Q: The target is the CRISPR-associated endoribonuclease Cas2 from Natrialbaceae: MFVLITYDVPADRTRIYRKLLRKHLEHIQYSVFHGDITAGQLVTITQEIETRLEEDDSIYIFQADVSAAVECTVLGDAAEPGRRFT

The starting nanobody is: QVQLQESGGGTVQPGGSLKLSCSAAPELFGFIVTIGWFRQAPGQEREFVAGIRTLTGTTYYADSVKGRFTISRDNAMNAVYLQMNSVKAEDTAVYYCAATPQIVIRKKPGPYNYWGQGTQVTVSS

Co-folded model of the target and the binder:
């Protein structure tokens, strides 16, 4: 399955989730990660999130059966080269 | 539309036990969603009782029911259960099953956007 995970957490906690998600997913930018994973990997990621979760943390998980069902359009300043967004 | 159905309500003696069931659509048990139980006595505000994350099995309890009530899941049956033990008169209420439709992980589960019809639990001798 394709997943996109983003987190909205206090600034001093962003490193926790960046380190956690980097083990499983590709970093797109800032607090946004994506990739193709199994259902078992999603359970693992969720368990790791839950062990570190604090009152002001919110982690959003978006799922699709395949990455082809997800389109990305960039408006304004584009990310650095290595990716085409056209 | 998410469809939630409660069952198992009825009359039980003080100190007795009762098991409530909440049936939900299969897609709720394979994804990050919280299913919870709430209760409302006449003239009272609806209060949280217990919740479970369907993917991980992580459970949450109100202080008033800790040690007496147990929430569990059965993914094969697409059901969430509330085992009520050592019931008291103050447990008398309409019990509602509820679910979060958003895929979000927070320390405190919610908001709950889907609700069942409710099932009456009456504790009396």

A: All structures and outcomes here are computed predictions, not laboratory measurements.

Q: What does T58R/I103W/V104K do to the nanobody?

A: It ranks lower than the parent, here the starting design. In the parent, binder Thr58 hydrogen-bonds to target Glu50, binder Ile103 pairs backbones with target Ile61, and binder Val104 rests on target Tyr60. The mutant cannot be placed reliably, so its contacts are unknown.

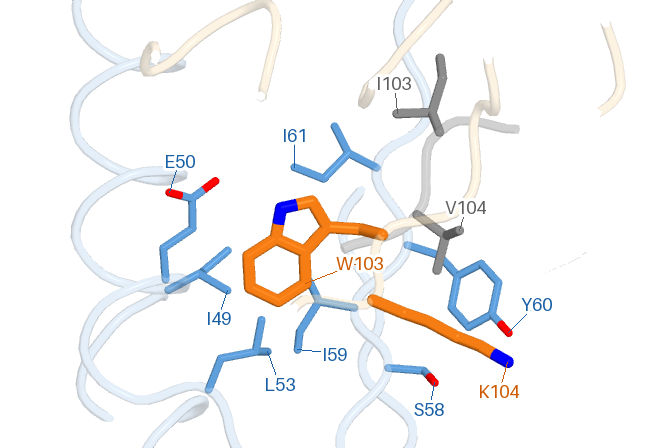
I103W/V104K is overlaid on the parent's pose near target Tyr60 and Ile61, with old side chains gray, new ones orange and target residues blue. The close-ups each come from a single predicted structure, whose polar contacts are dashed; the text counts only contacts that most of the models share.

Q: And R53Y/L55F/I105V?

A: Predicted binding is weaker. The parent's Arg53 forms a salt bridge with target Glu50, its Leu55 lies against target Leu42 and Val43, and its Ile105 against target Ile49 and Leu53. Tyrosine cannot keep that charge pair, which may matter, but the mutant's pose is uncertain.

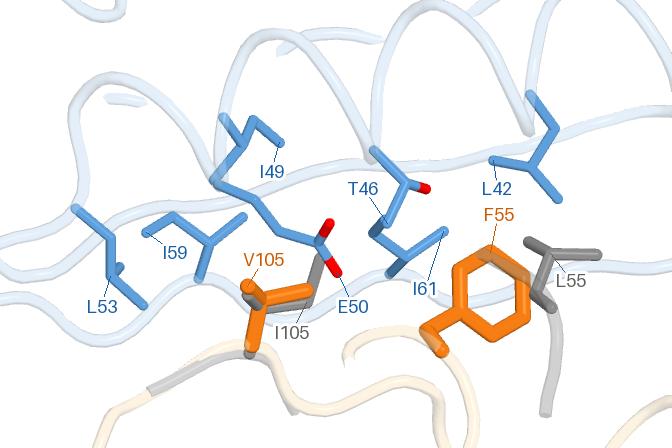
L55F/I105V is shown with target Leu42, Ile49 and Leu53.

Q: How does R53D/T58V/R106P fare?

A: It ranks far lower. No dependable pose emerges, but aspartate could repel target Glu50, and valine cannot hydrogen-bond to it. Proline also removes binder Arg106, which hydrogen-bonds to target Ser58 and Tyr60.

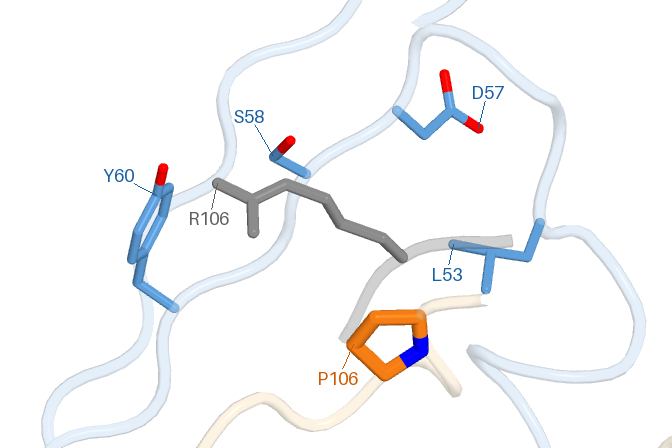
R106P is overlaid on the parent's pose near target Ser58 and Tyr60.

Q: What about F31R/L55S/R106D?

A: Predicted affinity is lower. The parent's Phe31 leans on target Gln63, while its Leu55 covers a hydrophobic patch and its Arg106 holds a target strand. Small, polar serine and short, acidic aspartate may fill those last two roles poorly, though the new contacts are unresolved.

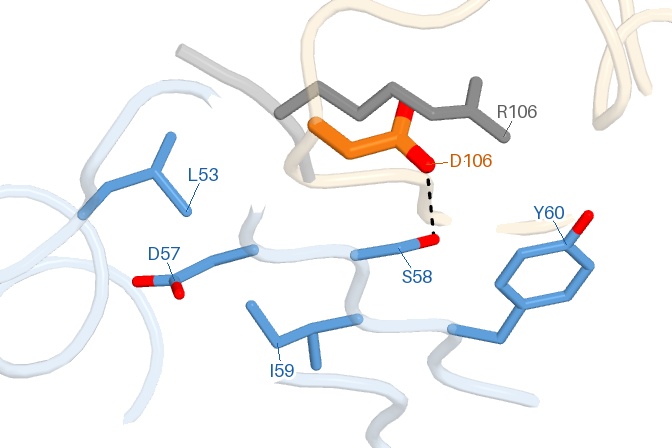
R106D appears beside target Asp57, Ser58 and Tyr60.

Q: And L55F/V104L/K107R?

A: This mutant also ranks lower. The parent's Lys107 lies along target Leu53, Glu54 and Glu55, hydrogen-bonding to that leucine's backbone. Each mutation keeps its chemical class but adds bulk, so fit may be the problem, although there is no reliable pose to check.

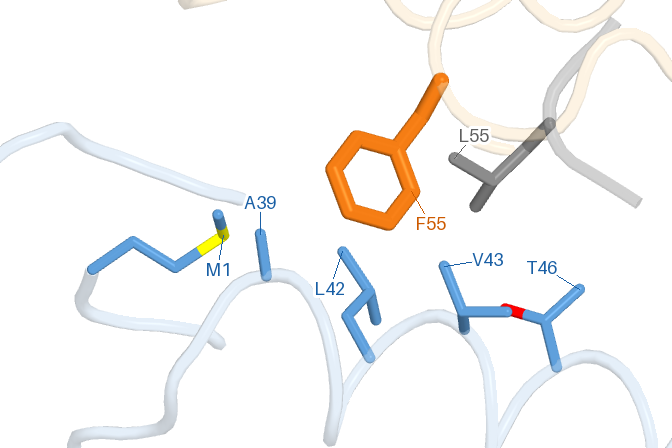
L55F is shown with target Leu42, Val43 and Thr46.

Q: What happens with I32Y/T58I/I105P?

A: Predicted binding is weaker. Binder Ile32 normally touches target Thr46 and Ile61, and binder Ile105 pairs backbones with target Ile59. The mutant's placement is unclear, but proline lacks a backbone NH and could disrupt that pairing, while isoleucine at 58 has no hydroxyl for target Glu50.

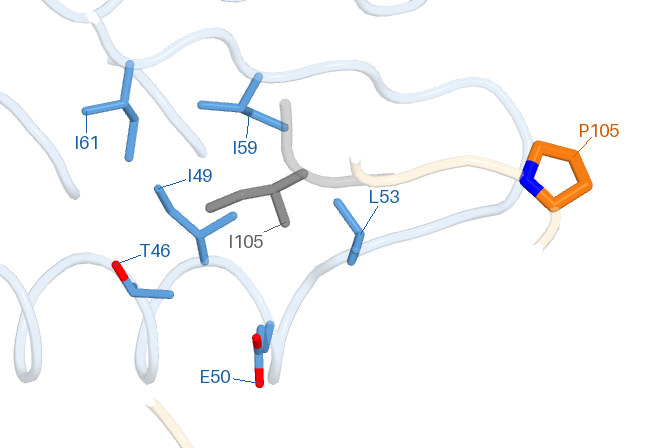
I105P is overlaid on the parent's pose near target Ile49 and Ile59.

Q: And I32M/I105Y/K107L?

A: It ranks below the parent. Tyrosine may crowd the hydrophobic site of binder Ile105, and leucine removes the charge of binder Lys107 beside two target glutamates. Without a trustworthy pose, both remain guesses.

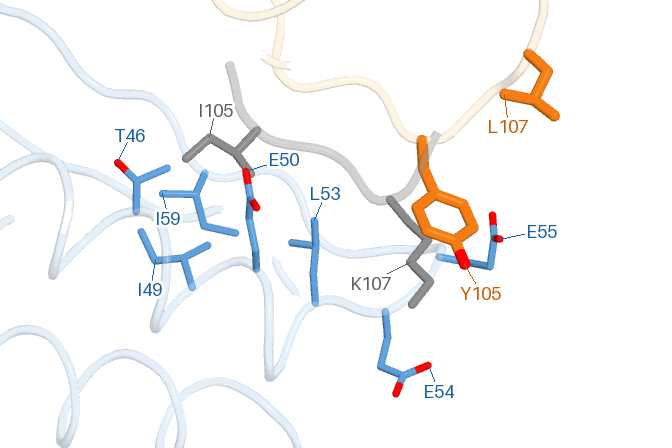
I105Y/K107L is overlaid on the parent's pose near target Ile49, Leu53 and Glu54.

Q: How about T58V/V104E/I105M?

A: Predicted affinity is lower. Valine cannot supply binder Thr58's hydrogen bond, and glutamate may sit less comfortably than binder Val104 against target Tyr60. The mutant's own contacts cannot be assigned.

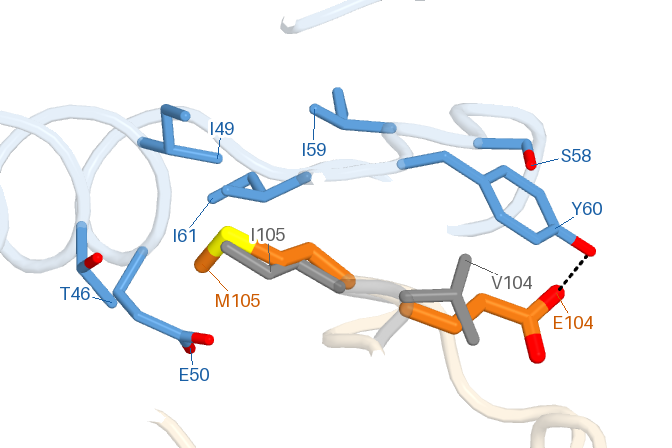
V104E/I105M appears with target Ile49, Ile59 and Tyr60.

Q: What does F31R/I103L/I105L do?

A: It ranks higher and becomes the parent. Binder Arg31 only grazes target Gln63. Binder Leu103 keeps the backbone bond to target Ile61, but its packing shifts from that residue to target Phe62. Binder Leu105 retains the contacts with target Ile49, Leu53 and Ile59. The leucines may fit the strand edge better, but no mutation can be credited alone.

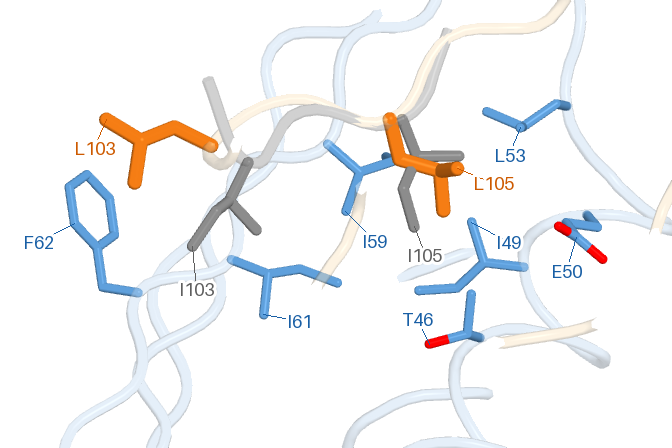
I103L/I105L is shown with target Ile49, Ile59, Ile61 and Phe62.

Q: And L55R/T56I/K108R?

A: Predicted binding is much weaker. Binder Arg55 leaves the leucine's patch of target Leu42, Val43 and Thr46 for target Gln47. Binder Ile56 still touches target Glu50 but loses threonine's hydrogen bond to it, along with contacts to target Thr46 and Gln47. Binder Thr58 loses its hydrogen bond too, and binder Ile32 its packing. Since binder Arg108 preserves lysine's salt bridge to target Glu55, the two CDR2 mutations seem the likelier cause.

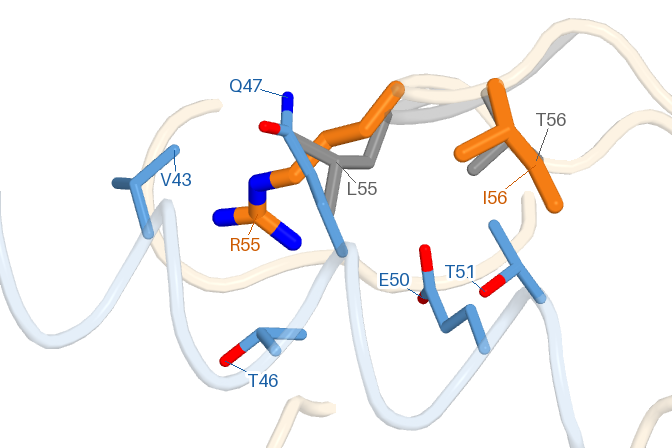
L55R/T56I is shown near target Gln47 and Glu50, with the parent overlaid on the mutant's pose.

Q: What about L103F/V104I/N113D?

A: Predicted affinity is higher, so these mutations carry forward. Binder Phe103 keeps its backbone bond and its contact with target Phe62, and adds target Tyr60, which binder Ile104 touches as valine did. Binder Leu105 gains packing against target Ile59. Fuller coverage of the strand may explain the gain. Binder position 113 makes no lasting contact before or after, though an indirect effect is possible.

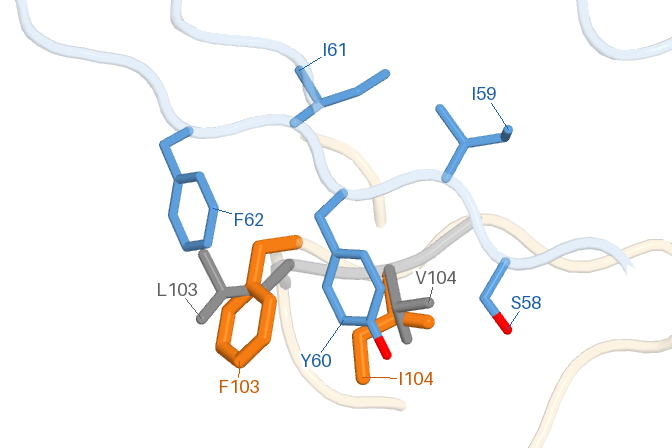
L103F/V104I appears beside target Tyr60, Ile61 and Phe62.

Q: How does T56L/K107V/K108Y fare?

A: It ranks far lower. The binder gives up Thr56's hydroxyl for target Glu50 and both lysines near target Glu54 and Glu55. Uncharged, largely hydrophobic replacements probably suit this acidic surface badly, though no reliable pose confirms it.

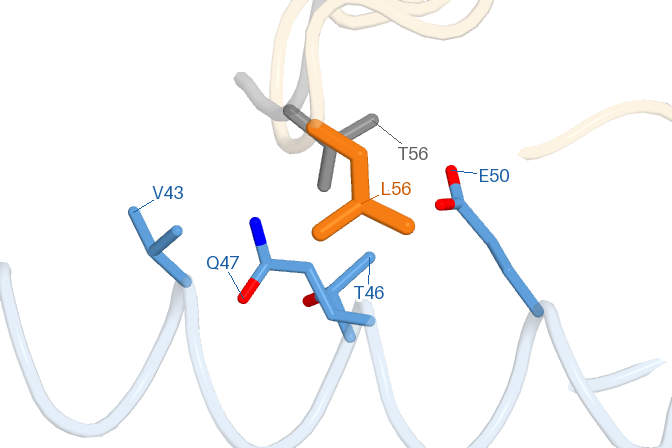
T56L is overlaid on the parent's pose near target Thr46, Gln47 and Glu50.

Q: And I32V/T56S/I104P?

A: Predicted affinity is much lower. Binder Val32 only brushes target Thr46 and Ile61, where isoleucine packed, and binder Ser56 keeps the hydrogen bond to target Glu50 without threonine's packing. Binder Pro104 still meets target Tyr60, but binder Phe103 loses its backbone bond to target Ile61, and binder Arg106 lets go of target Ser58. Proline may distort this stretch of CDR3.

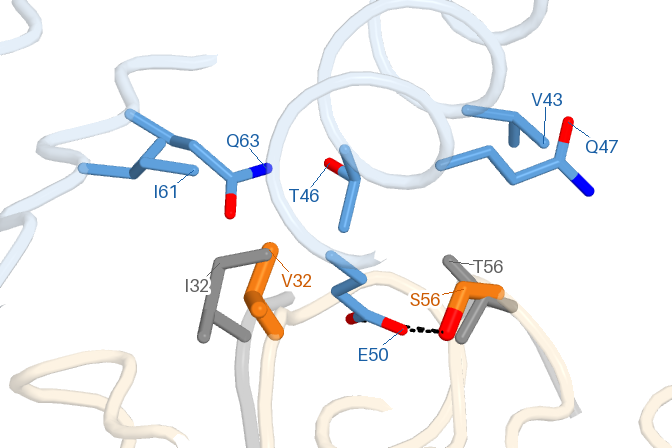
I32V/T56S is shown with target Thr46, Glu50 and Ile61.

Q: What happens with R53V/L105Y/K107Y?

A: Predicted binding is far weaker. Two positive charges facing target glutamates disappear, and tyrosine may be too large for binder Leu105's place among target Ile49, Leu53 and Ile59. The new arrangement is too uncertain to separate these effects.

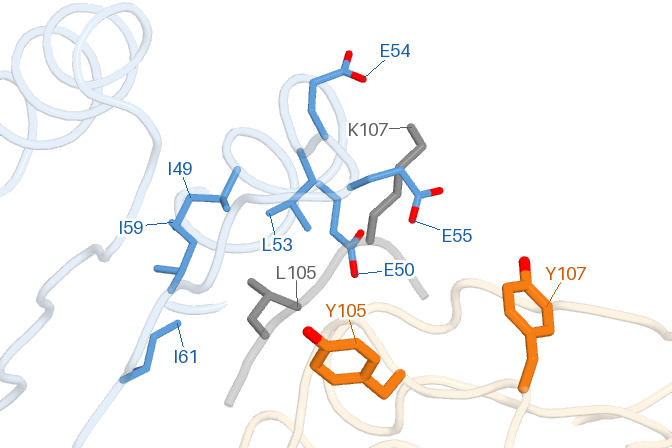
L105Y/K107Y is overlaid on the parent's pose near target Ile49, Leu53 and Glu55.

Q: How about I32L/F103Y/K107R?

A: It ranks lower. Binder Leu32 has no stable contact, and binder Arg107 loses lysine's hold on target Leu53, which binder Leu105 also releases. Binder Tyr103 keeps the backbone bond but moves from target Tyr60 and Phe62 to target Leu42, Ile61 and Gln63, hydrogen-bonding to target Thr46. The losses may outweigh these new contacts.

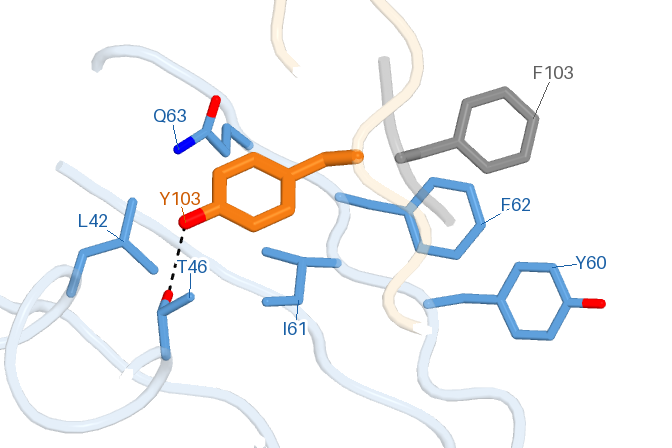
F103Y appears with target Leu42, Thr46, Ile61 and Gln63.

Q: And R31T/T58Y/L105N?

A: This mutant ranks far lower. In the parent, binder Arg31 now rests on target Gln63, and binder Thr58 bonds to target Glu50. Both contacts could suffer, and polar asparagine seems ill suited to binder Leu105's hydrophobic site, but the mutant has no dependable pose.

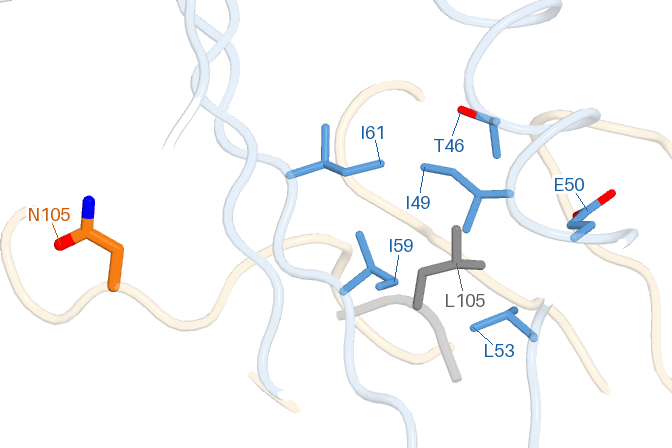
L105N is overlaid on the parent's pose near target Ile49, Leu53 and Ile59.

Q: What does L28Y/G30S/P101L do?

A: Predicted binding is stronger, making this the new parent. None of the new residues touches the target consistently, and binder Gly30's backbone bond to target Gln63 is gone. Elsewhere, binder Phe103 leaves target Tyr60 for target Thr46 and Ile61, which binder Ile32 vacates, and binder Thr58 gains packing against target Glu50. The loops may have been reshaped, but the contacts do not directly explain the gain.

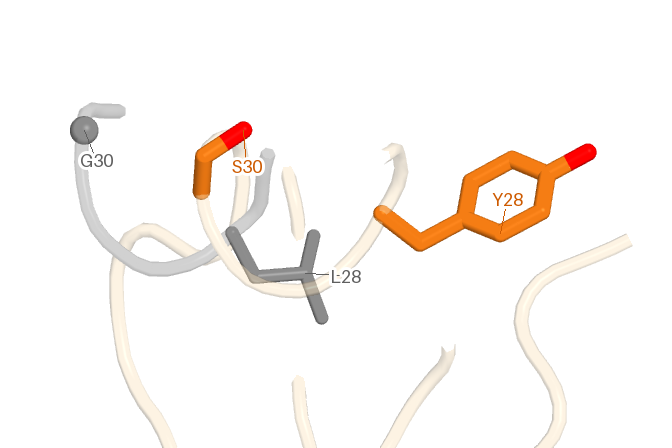
L28Y/G30S is shown with the parent overlaid on the mutant's pose and no target residue near enough to draw.

Q: What about L55D/F103L/K107H?

A: Predicted affinity is far lower. Aspartate would bring charge to binder Leu55's hydrophobic patch, histidine is shorter than binder Lys107 and mostly neutral, and leucine removes binder Phe103's ring from target Leu42, Thr46 and Ile61. An earlier parent carried Leu103, so the other two mutations look more suspect, though the pose is unresolved.

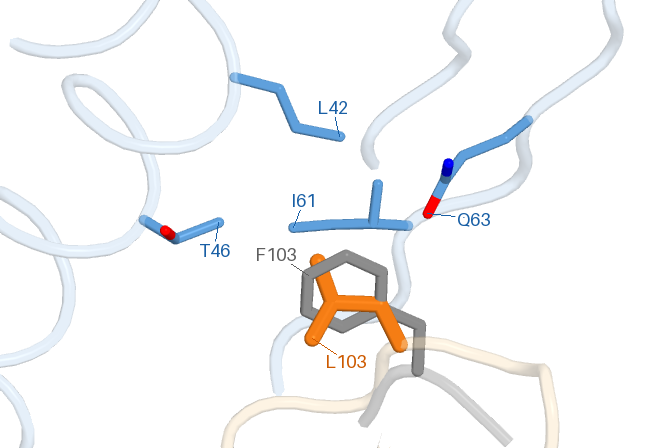
F103L appears beside target Leu42, Thr46 and Ile61.

Q: And R53Y/L55P/I104E?

A: It ranks far below the parent. Binder Arg53's salt bridge cannot survive, and proline and glutamate may spoil the packing of binder Leu55 on the target helix and binder Ile104 on target Tyr60. Where the mutant sits is uncertain.

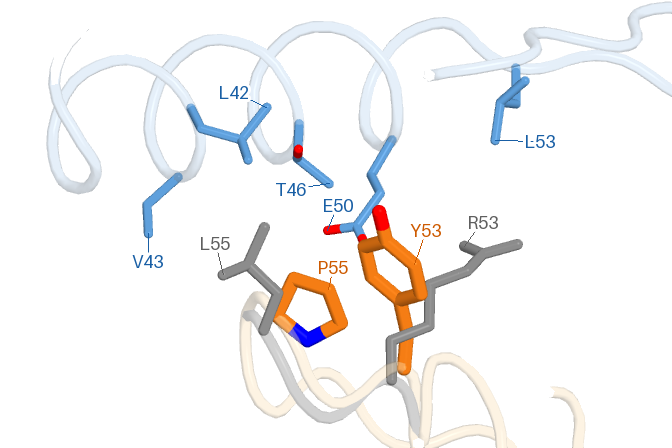
R53Y/L55P is overlaid on the parent's pose near target Leu42, Val43 and Glu50.

Q: Which design ranks highest overall?

A: It carries L28Y/G30S/F31R/P101L/I103F/V104I/I105L/N113D and ranks far higher than the start, with moderate confidence in its predicted interface: QVQLQESGGGTVQPGGSLKLSCSAAPEYFSRIVTIGWFRQAPGQEREFVAGIRTLTGTTYYADSVKGRFTISRDNAMNAVYLQMNSVKAEDTAVYYCAATLQFILRKKPGPYDYWGQGTQVTVSS

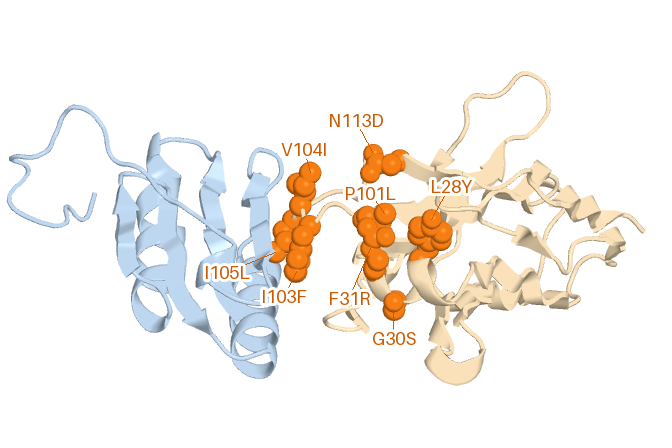
The final complex shows the target in pale blue and the binder in pale orange, with side chains changed from the start as orange spheres.

Q: What does this target want from a binder?

A: The predictions favor a CDR3 that pairs with the target's strand, with backbone bonds from binder positions 103 and 105 to target Ile61 and Ile59. Hydrophobic side chains suit this stretch: binder Phe103 against target Leu42, Thr46 and Ile61, binder Ile104 on target Tyr60, and binder Leu105 between helix and strand. Binder Arg106 adds hydrogen bonds to target Ser58 and Tyr60, and binder Lys107 and Lys108 bring positive charge to the target's acidic loop.

In CDR2, they favor binder Leu55 on the helix's hydrophobic patch, with the charge of binder Arg53 and the hydroxyls of binder Thr56 and Thr58 surrounding target Glu50.

Mutants rank lower when they put proline at binder positions 104 to 106, replace binder Leu55 or Lys107, place tyrosine or asparagine at 105, or remove the partners of target Glu50. Because every mutant combines several mutations, these preferences are inferences about each position.